# Substitutions in a nanobody directed at a HesB-like protein

The target was a HesB-like protein from Bacilli.

Target sequence: MKFSVTSEAAQWFIKELDLKPGGAVKIFTKIYGGIPTVYPSFFLGIAPGNKDDESTAKTVVDDITFYIESGNEWIVDNHDLTVEYNGQDVDYRFSD

Starting nanobody, numbered sequentially along the chain: QVQLVESGGGLVQAGGSLRLSCAASRRAFRLRLSAWFRQAPGKEREFVAKITARLGVTTYGDSVKGRFTISRDNAEYLVYLQMDSLKPEDTAVYYCAATEYYFFGNPPEGYKYWGQGTQVTVSS

Modelled complex:
Amino acid sequence: MKFSVTSEAAQWFIKELDLKPGGAVKIFTKIYGGIPTVYPSFFLGIAPGNKDDESTAKTVVDDITFYIESGNEWIVDNHDLTVEYNGQDVDYRFSD
Amino acid sequence: QVQLVESGGGLVQAGGSLRLSCAASRRAFRLRLSAWFRQAPGKEREFVAKITARLGVTTYGDSVKGRFTISRDNAEYLVYLQMDSLKPEDTAVYYCAATEYYFFGNPPEGYKYWGQGTQVTVSS
Repeated sequence: MKFSVTSEAAQWFIKELDLKPGGAVKIFTKIYGGIPTVYPSFFLGIAPGNKDDESTAKTVVDDITFYIESGNEWIVDNHDLTVEYNGQDVDYRFSD
Repeated sequence: QVQLVESGGGLVQAGGSLRLSCAASRRAFRLRLSAWFRQAPGKEREFVAKITARLGVTTYGDSVKGRFTISRDNAEYLVYLQMDSLKPEDTAVYYCAATEYYFFGNPPEGYKYWGQGTQVTVSS
């Protein structure tokens, strides 16, 4: 399972969250709606994080640690997750 | 805890302009994202625009790019939607929305606080 963040997305987060070198960004799930038969309905939230937080899904880009919050790493159990910038907003995609 | 109240809706002719306002109650300083959504009769709620609290980064729905401008006044806890070159298909109830965290994409489910809506009607 692979978790990636593009440099363009990292620069967006650095600016909007006012991150310093060695800073961190936490990604977490927000679940909504009923229990789906195949996959839960969710979206991904973003907050400043702590680089020392435990996570099985971490990557460092432009001296910022990006990680999936502990307990939410299941989102990359069967899929790769890429965080990217589409020219107007940050976004993510799952891939097999 | 946070209350949002929209104003500025009304009837306007095609090609005209309107400015919507969204006033937030106290504690609005905790809001990280503010947005406008709209819903026409028989249609799903559609994302219109959002703005971030720190740098004011804006994102627009494809149908309104170049015609609508979202802005904010942090000192007054106000969010605006300037709507120019209005078309009959812009007719809808417009909702202000906000939340205390950032998230990817534009799902309405990401927004914790909602106003009651203001009607915009664009006549042909």

Nothing was measured in the laboratory: all structures were predicted, and every outcome was judged by computation.

## Around the target's helix

The starting nanobody served as the template, the best design so far against which mutants were compared. The first mutant carried valine in place of Thr58, a CDR2 residue that only grazed the target's Gln88. It ranked about level with the template. Valine made the same faint contact, suggesting that the threonine hydroxyl contributed little.

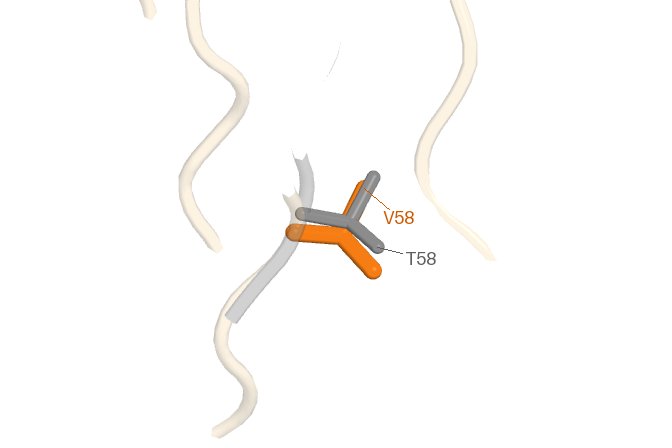
Valine in place of Thr58, with no target residue near enough to draw; close-ups show old side chains in gray, new ones in orange and target residues in blue. Each close-up shows one of several predicted models, with close polar atoms joined by dashes; the discussion ignores those that don't recur across predictions.

In CDR3, histidine was tried in place of Tyr102, which lay against the target's Trp12, Ile46 and Val90, hydrogen-bonded to Asp89 and paired its backbone with that of Ile46. The rank was essentially unchanged. Histidine kept the backbone bond and the packing on Trp12 and Ile46, so the lost contacts with Asp89 and Val90 appeared dispensable.

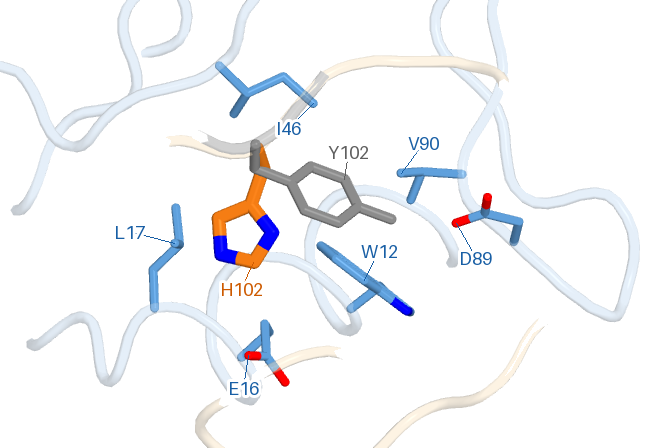
Histidine in place of Tyr102, with target residues Trp12, Ile46, Asp89 and Val90.

Glutamine in place of the same tyrosine ranked far lower, and no reliable binding pose emerged. A flexible, polar amide was probably a poor partner for the target's Trp12 and Ile46, against which a ring could still pack.

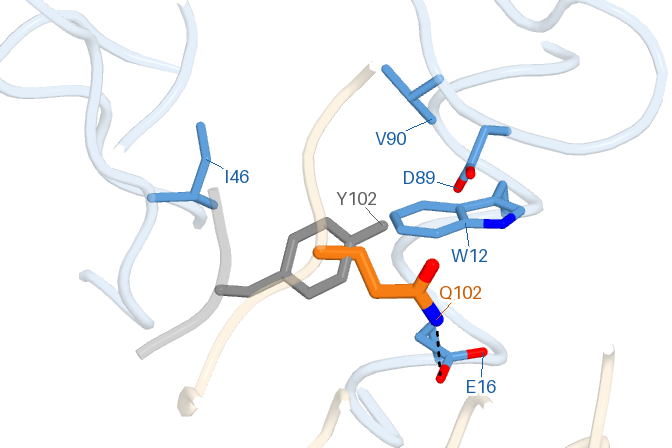
Glutamine in place of Tyr102, with target residues Trp12, Ile46, Asp89 and Val90.

The next mutant had isoleucine in place of Leu31, a CDR1 residue with no lasting target contact. The modelled interaction was about as strong as before. Isoleucine likewise stayed off the target, and the binder's Val57 lost its contact with the target's Trp12 at no evident cost.

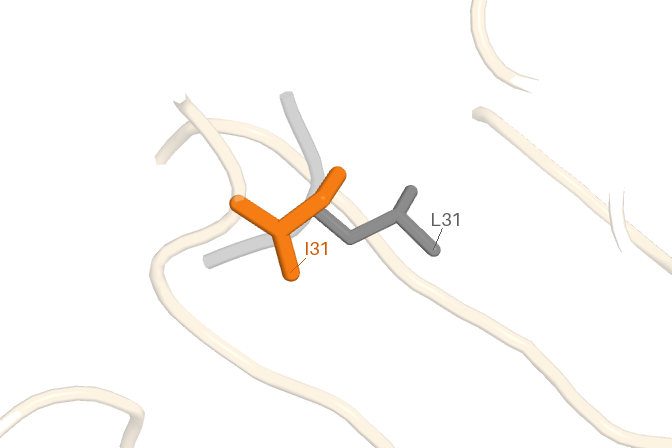
Isoleucine in place of Leu31, with no target residue near enough to draw.

Tyrosine was then put in place of Gly56, which brushed the target's Glu16 from CDR2. This mutant fell far below the template and could not be placed on the target with confidence. The contacts did not explain why, although a bulky ring may have disturbed the loop.

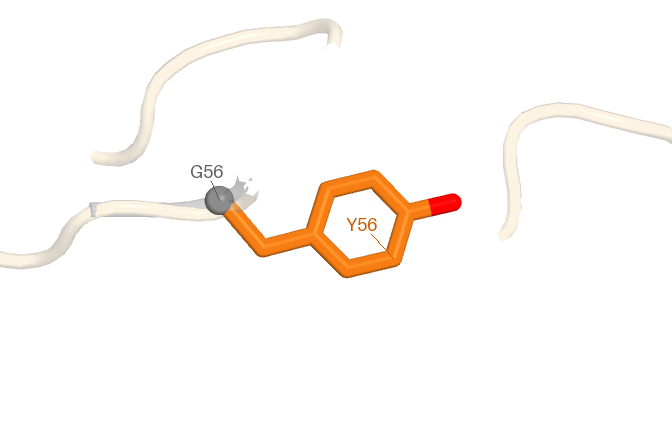
Tyrosine in place of Gly56, overlaid on the template's pose, with no target residue near enough to draw.

Methionine was tested in place of the neighbouring Leu55, which rested on Lys15 and Glu16 of the target's helix and made a backbone hydrogen bond to Glu16. The ranking hardly moved. Methionine preserved these contacts and also reached Trp12, apparently serving as an equivalent aliphatic side chain.

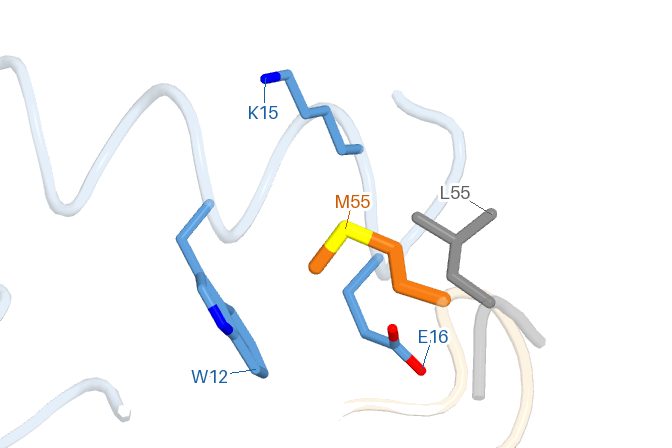
Methionine in place of Leu55, with target residues Trp12, Lys15 and Glu16.

## CDR3 and the adjoining loops

One CDR3 mutant combined leucine in place of Tyr102, leucine in place of Phe104 and glutamate in place of Gly105. Tyr102 contacted the target's Trp12–Ile46 patch, while Gly105 had no stable contact. Phe104 paired its backbone with the target's Leu44 and sat in a largely hydrophobic pocket formed by Phe13, Leu44, Ile46, Val83, Val90, Asp91 and Tyr92. The mutant ranked far lower, with no dependable pose. An underfilled pocket or an altered loop could have been responsible, but the substitutions could not be separated.

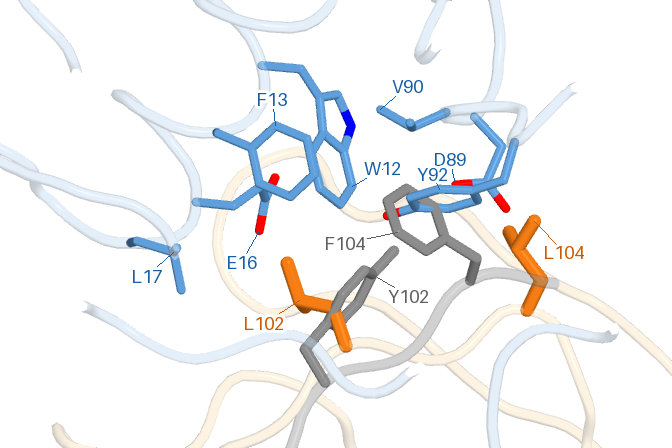
Leucines in place of Tyr102 and Phe104, with target residues including Trp12, Phe13, Val90 and Tyr92.

In CDR2, phenylalanine was introduced in place of Leu55, the residue lying on the target's Lys15 and Glu16. The rank dropped steeply, and the prediction settled on no convincing pose. Since methionine had been tolerated, the rigid ring was probably harder to accommodate against the helix.

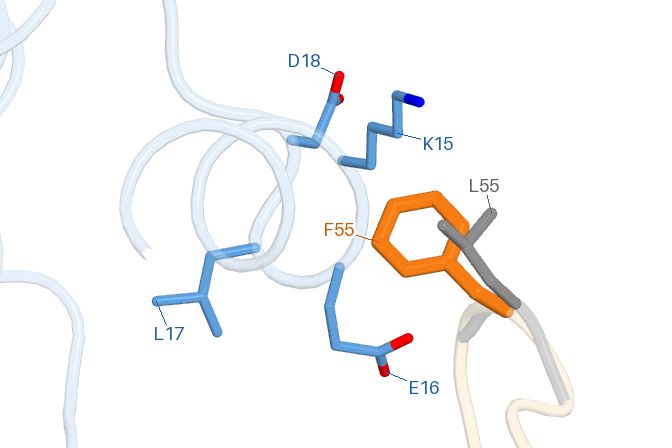
Phenylalanine in place of Leu55, overlaid on the template's pose, with target residues Lys15 through Asp18.

Leucine in place of Tyr102 was next examined alone, again removing the ring that touched the target's Trp12, Ile46, Asp89 and Val90. The modelled interaction became much stronger, and this mutant became the template. Leucine kept the Ile46 backbone bond and packed on Trp12, Phe13, Leu17 and Ile46, although the binder's Phe104 lost touch with the target's Val83. A compact, nonpolar side chain seemed to suit this patch better than either ring or the amide. The triple mutant's decline therefore probably involved position 104, position 105 or both.

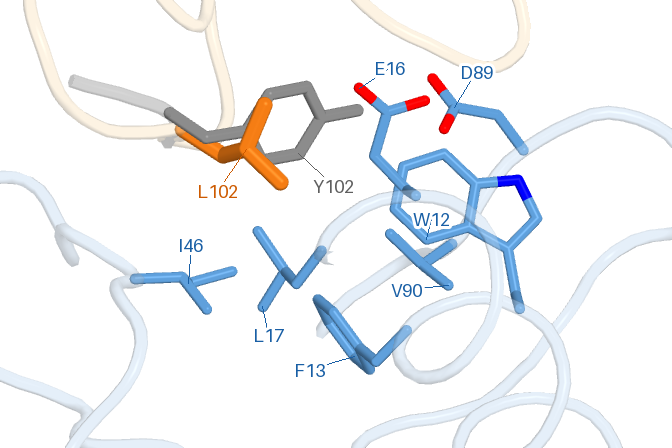
Leucine in place of Tyr102, with target residues including Trp12, Phe13, Leu17 and Ile46.

Further along CDR3, isoleucine was placed where Gly110 had lightly touched the target's Phe43. The mutant ranked lower. Isoleucine packed on Phe43, but the binder's Phe103 left that residue for Phe28 and Leu44, and the binder's Tyr101 gained contact with the target's Ala47. The added bulk may have displaced a more favorable arrangement.

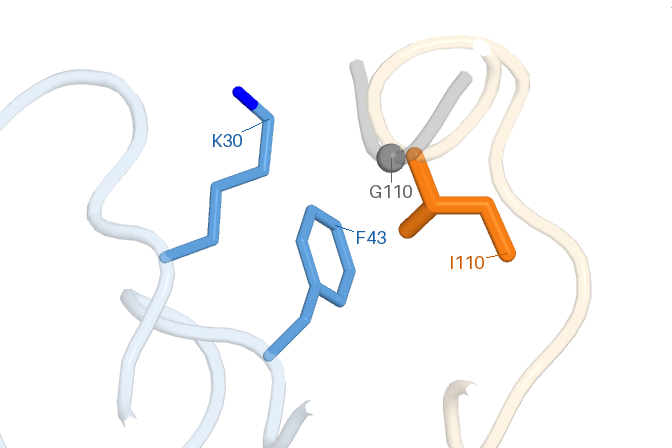
Isoleucine in place of Gly110, with target residues Lys30 and Phe43.

Another mutant carried serine in place of Arg32, aspartate in place of Phe104 and phenylalanine in place of Glu109. Arg32, in CDR1, had packed on the target's Pro48, Phe104 on Val90, Asp91 and Tyr92, and Glu109, in CDR3, on Tyr32. The modelled interaction weakened. Ser32 merely skimmed the target's Glu16, Phe109 lay against Tyr32 and Phe43, and Asp104 bonded to the Leu44 backbone but packed only on Tyr92. The binder's Arg54 also lost its salt bridge to the target's Asp18. A charge in the hydrophobic pocket was a plausible cause, though it was not tested alone.

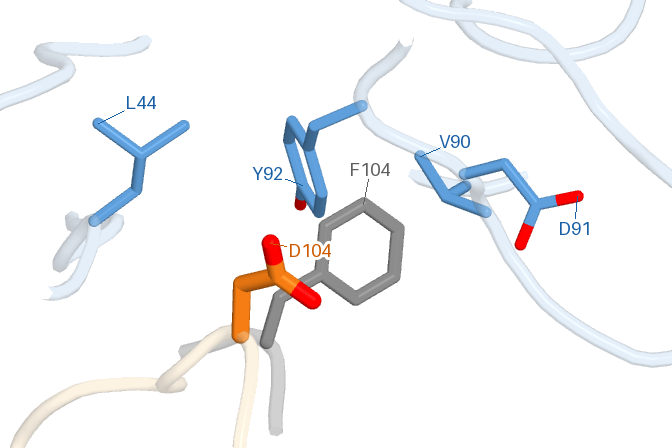
Aspartate in place of Phe104, with target residues Leu44, Val90, Asp91 and Tyr92.

## CDR2 and the target's acidic residues

Isoleucine in place of Leu31 was then combined with aspartate in place of Ala53 and lysine in place of Gly56. Leu31 lay off the interface, Ala53 made a backbone hydrogen bond to the target's Glu16, and Gly56 grazed that glutamate. The mutant ranked higher, and all three substitutions passed into the template. The contacts stayed much the same and did not explain the gain; Asp53 even brought a like charge close to Glu16. Lys56 may have offset that charge, but no single substitution could be credited. Position 56 evidently did not require glycine.

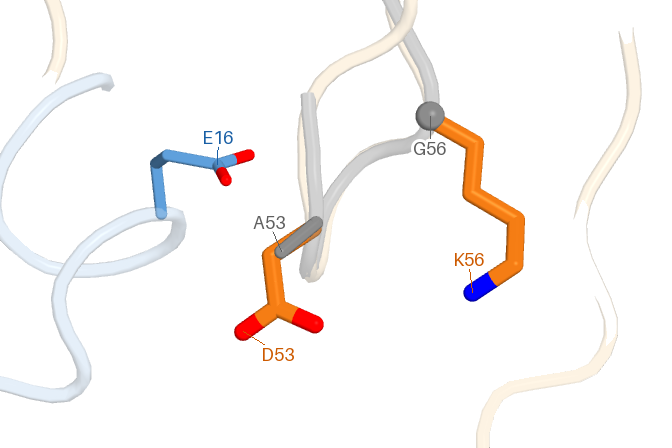
Aspartate in place of Ala53 and lysine in place of Gly56, with target residue Glu16.

Histidine was tried in place of Val57, which now packed on the target's Trp12 and Asp89. No clear change in rank followed, and valine was retained. Histidine stayed on Trp12 and hydrogen-bonded to Asp89 and the Gln88 backbone, but these bonds may only have replaced bonds to water.

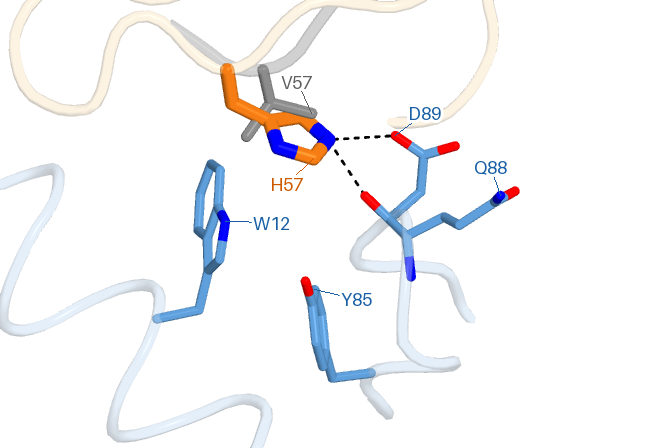
Histidine in place of Val57, with target residues Trp12, Tyr85, Gln88 and Asp89.

## CDR3 against the target's strands

The next substitution was tryptophan in place of Phe104, which in this template paired with the target's Leu44 backbone and packed on Leu44, Ile46, Val90, Asp91 and Tyr92. The modelled interaction grew stronger, making this mutant the template. Tryptophan kept those contacts, reached Phe13 and Val83, and hydrogen-bonded to the Val90 backbone. The larger ring probably filled the pocket better while offering its NH to a carbonyl. Meanwhile the binder's Leu102 lost contact with the target's Phe13 and Leu17, and the binder's Asp53 no longer held its charge near Glu16.

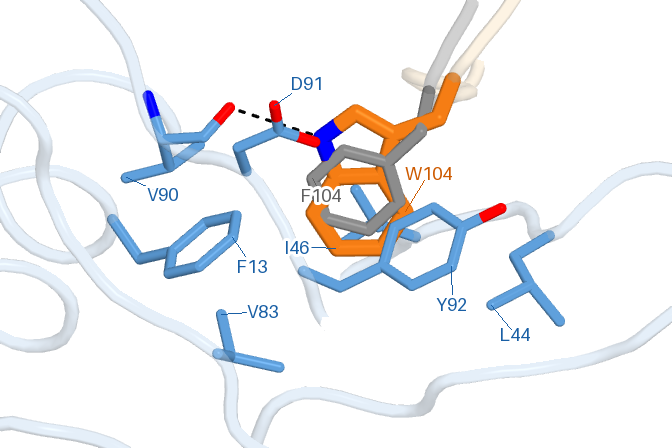
Tryptophan in place of Phe104, with target residues including Phe13, Leu44, Val83, Val90 and Tyr92.

Serine was put in place of Tyr101, whose ring lay against the target's Phe28 and Phe43. This mutant ranked far lower. Serine held no lasting contact and the pose shifted, suggesting that the aromatic packing had helped to orient the binder.

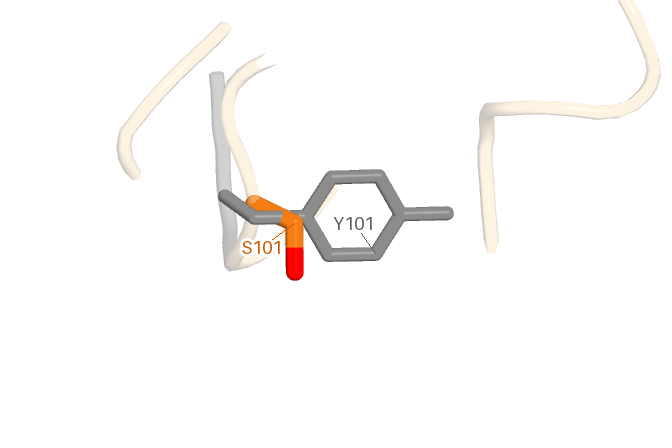
Serine in place of Tyr101, with the template overlaid on the new pose and no target residue near enough to draw.

Valine was tested in place of Pro107, which packed on the target's Tyr32 and Phe43. The modelled interaction was much weaker. Valine kept only Phe43, and although the binder's Tyr101 gained contact with the target's Lys30, Trp104 lost Val83 and Asp91. Proline's rigidity had probably helped to seat CDR3 in the pocket.

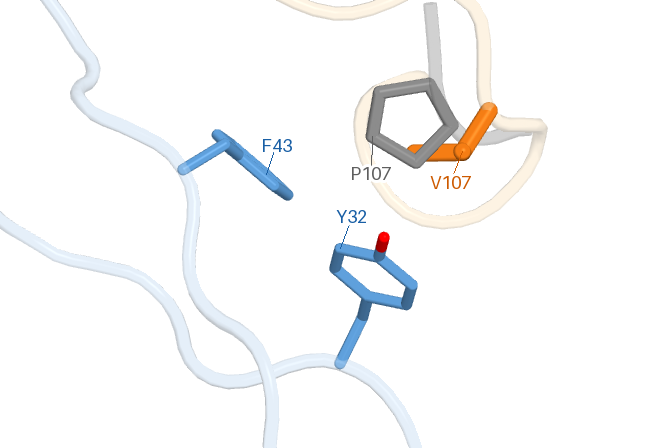
Valine in place of Pro107, with target residues Tyr32 and Phe43.

## The interface as a whole

The best design carried Ile31, Asp53, Lys56, Leu102 and Trp104. It ranked far above the starting nanobody, and its interface was predicted with confidence.

Final sequence: QVQLVESGGGLVQAGGSLRLSCAASRRAFRIRLSAWFRQAPGKEREFVAKITDRLKVTTYGDSVKGRFTISRDNAEYLVYLQMDSLKPEDTAVYYCAATEYLFWGNPPEGYKYWGQGTQVTVSS

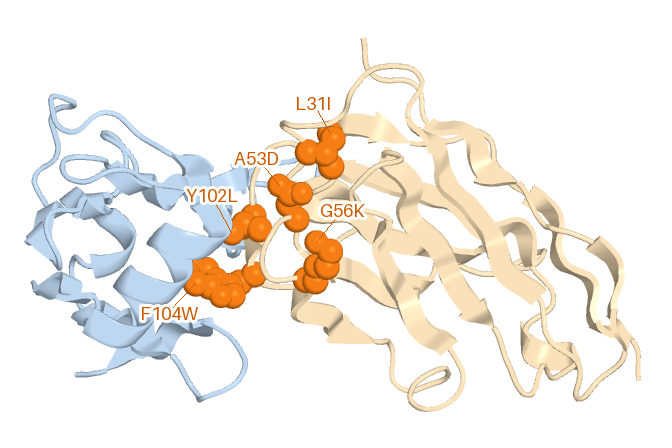
The final complex, with the target in pale blue, the binder in pale orange and the side chains that differ from the start as orange spheres.

The predictions favored a hydrophobic CDR3 whose backbone paired with the target's Leu44 and Ile46. They preferred leucine at binder position 102, against the target's Trp12 and Ile46, and tryptophan at 104, filling the pocket and bonding to the Val90 backbone. They also supported keeping the binder's Tyr101 and Pro107 on the aromatic surface around the target's Phe43. In CDR2, the favored design gripped the target's Glu16 through hydrogen bonds and Asp18 through the binder's Arg54, with an aliphatic residue at 55; Asp53 and Lys56 were supported only in combination with Ile31.

The predictions argued against glutamine at binder position 102, serine at 101, valine at 107, isoleucine at 110 and aromatic rings at 55 or 56. Smaller or charged residues at 104 were also disfavored, although that evidence came only from combined substitutions.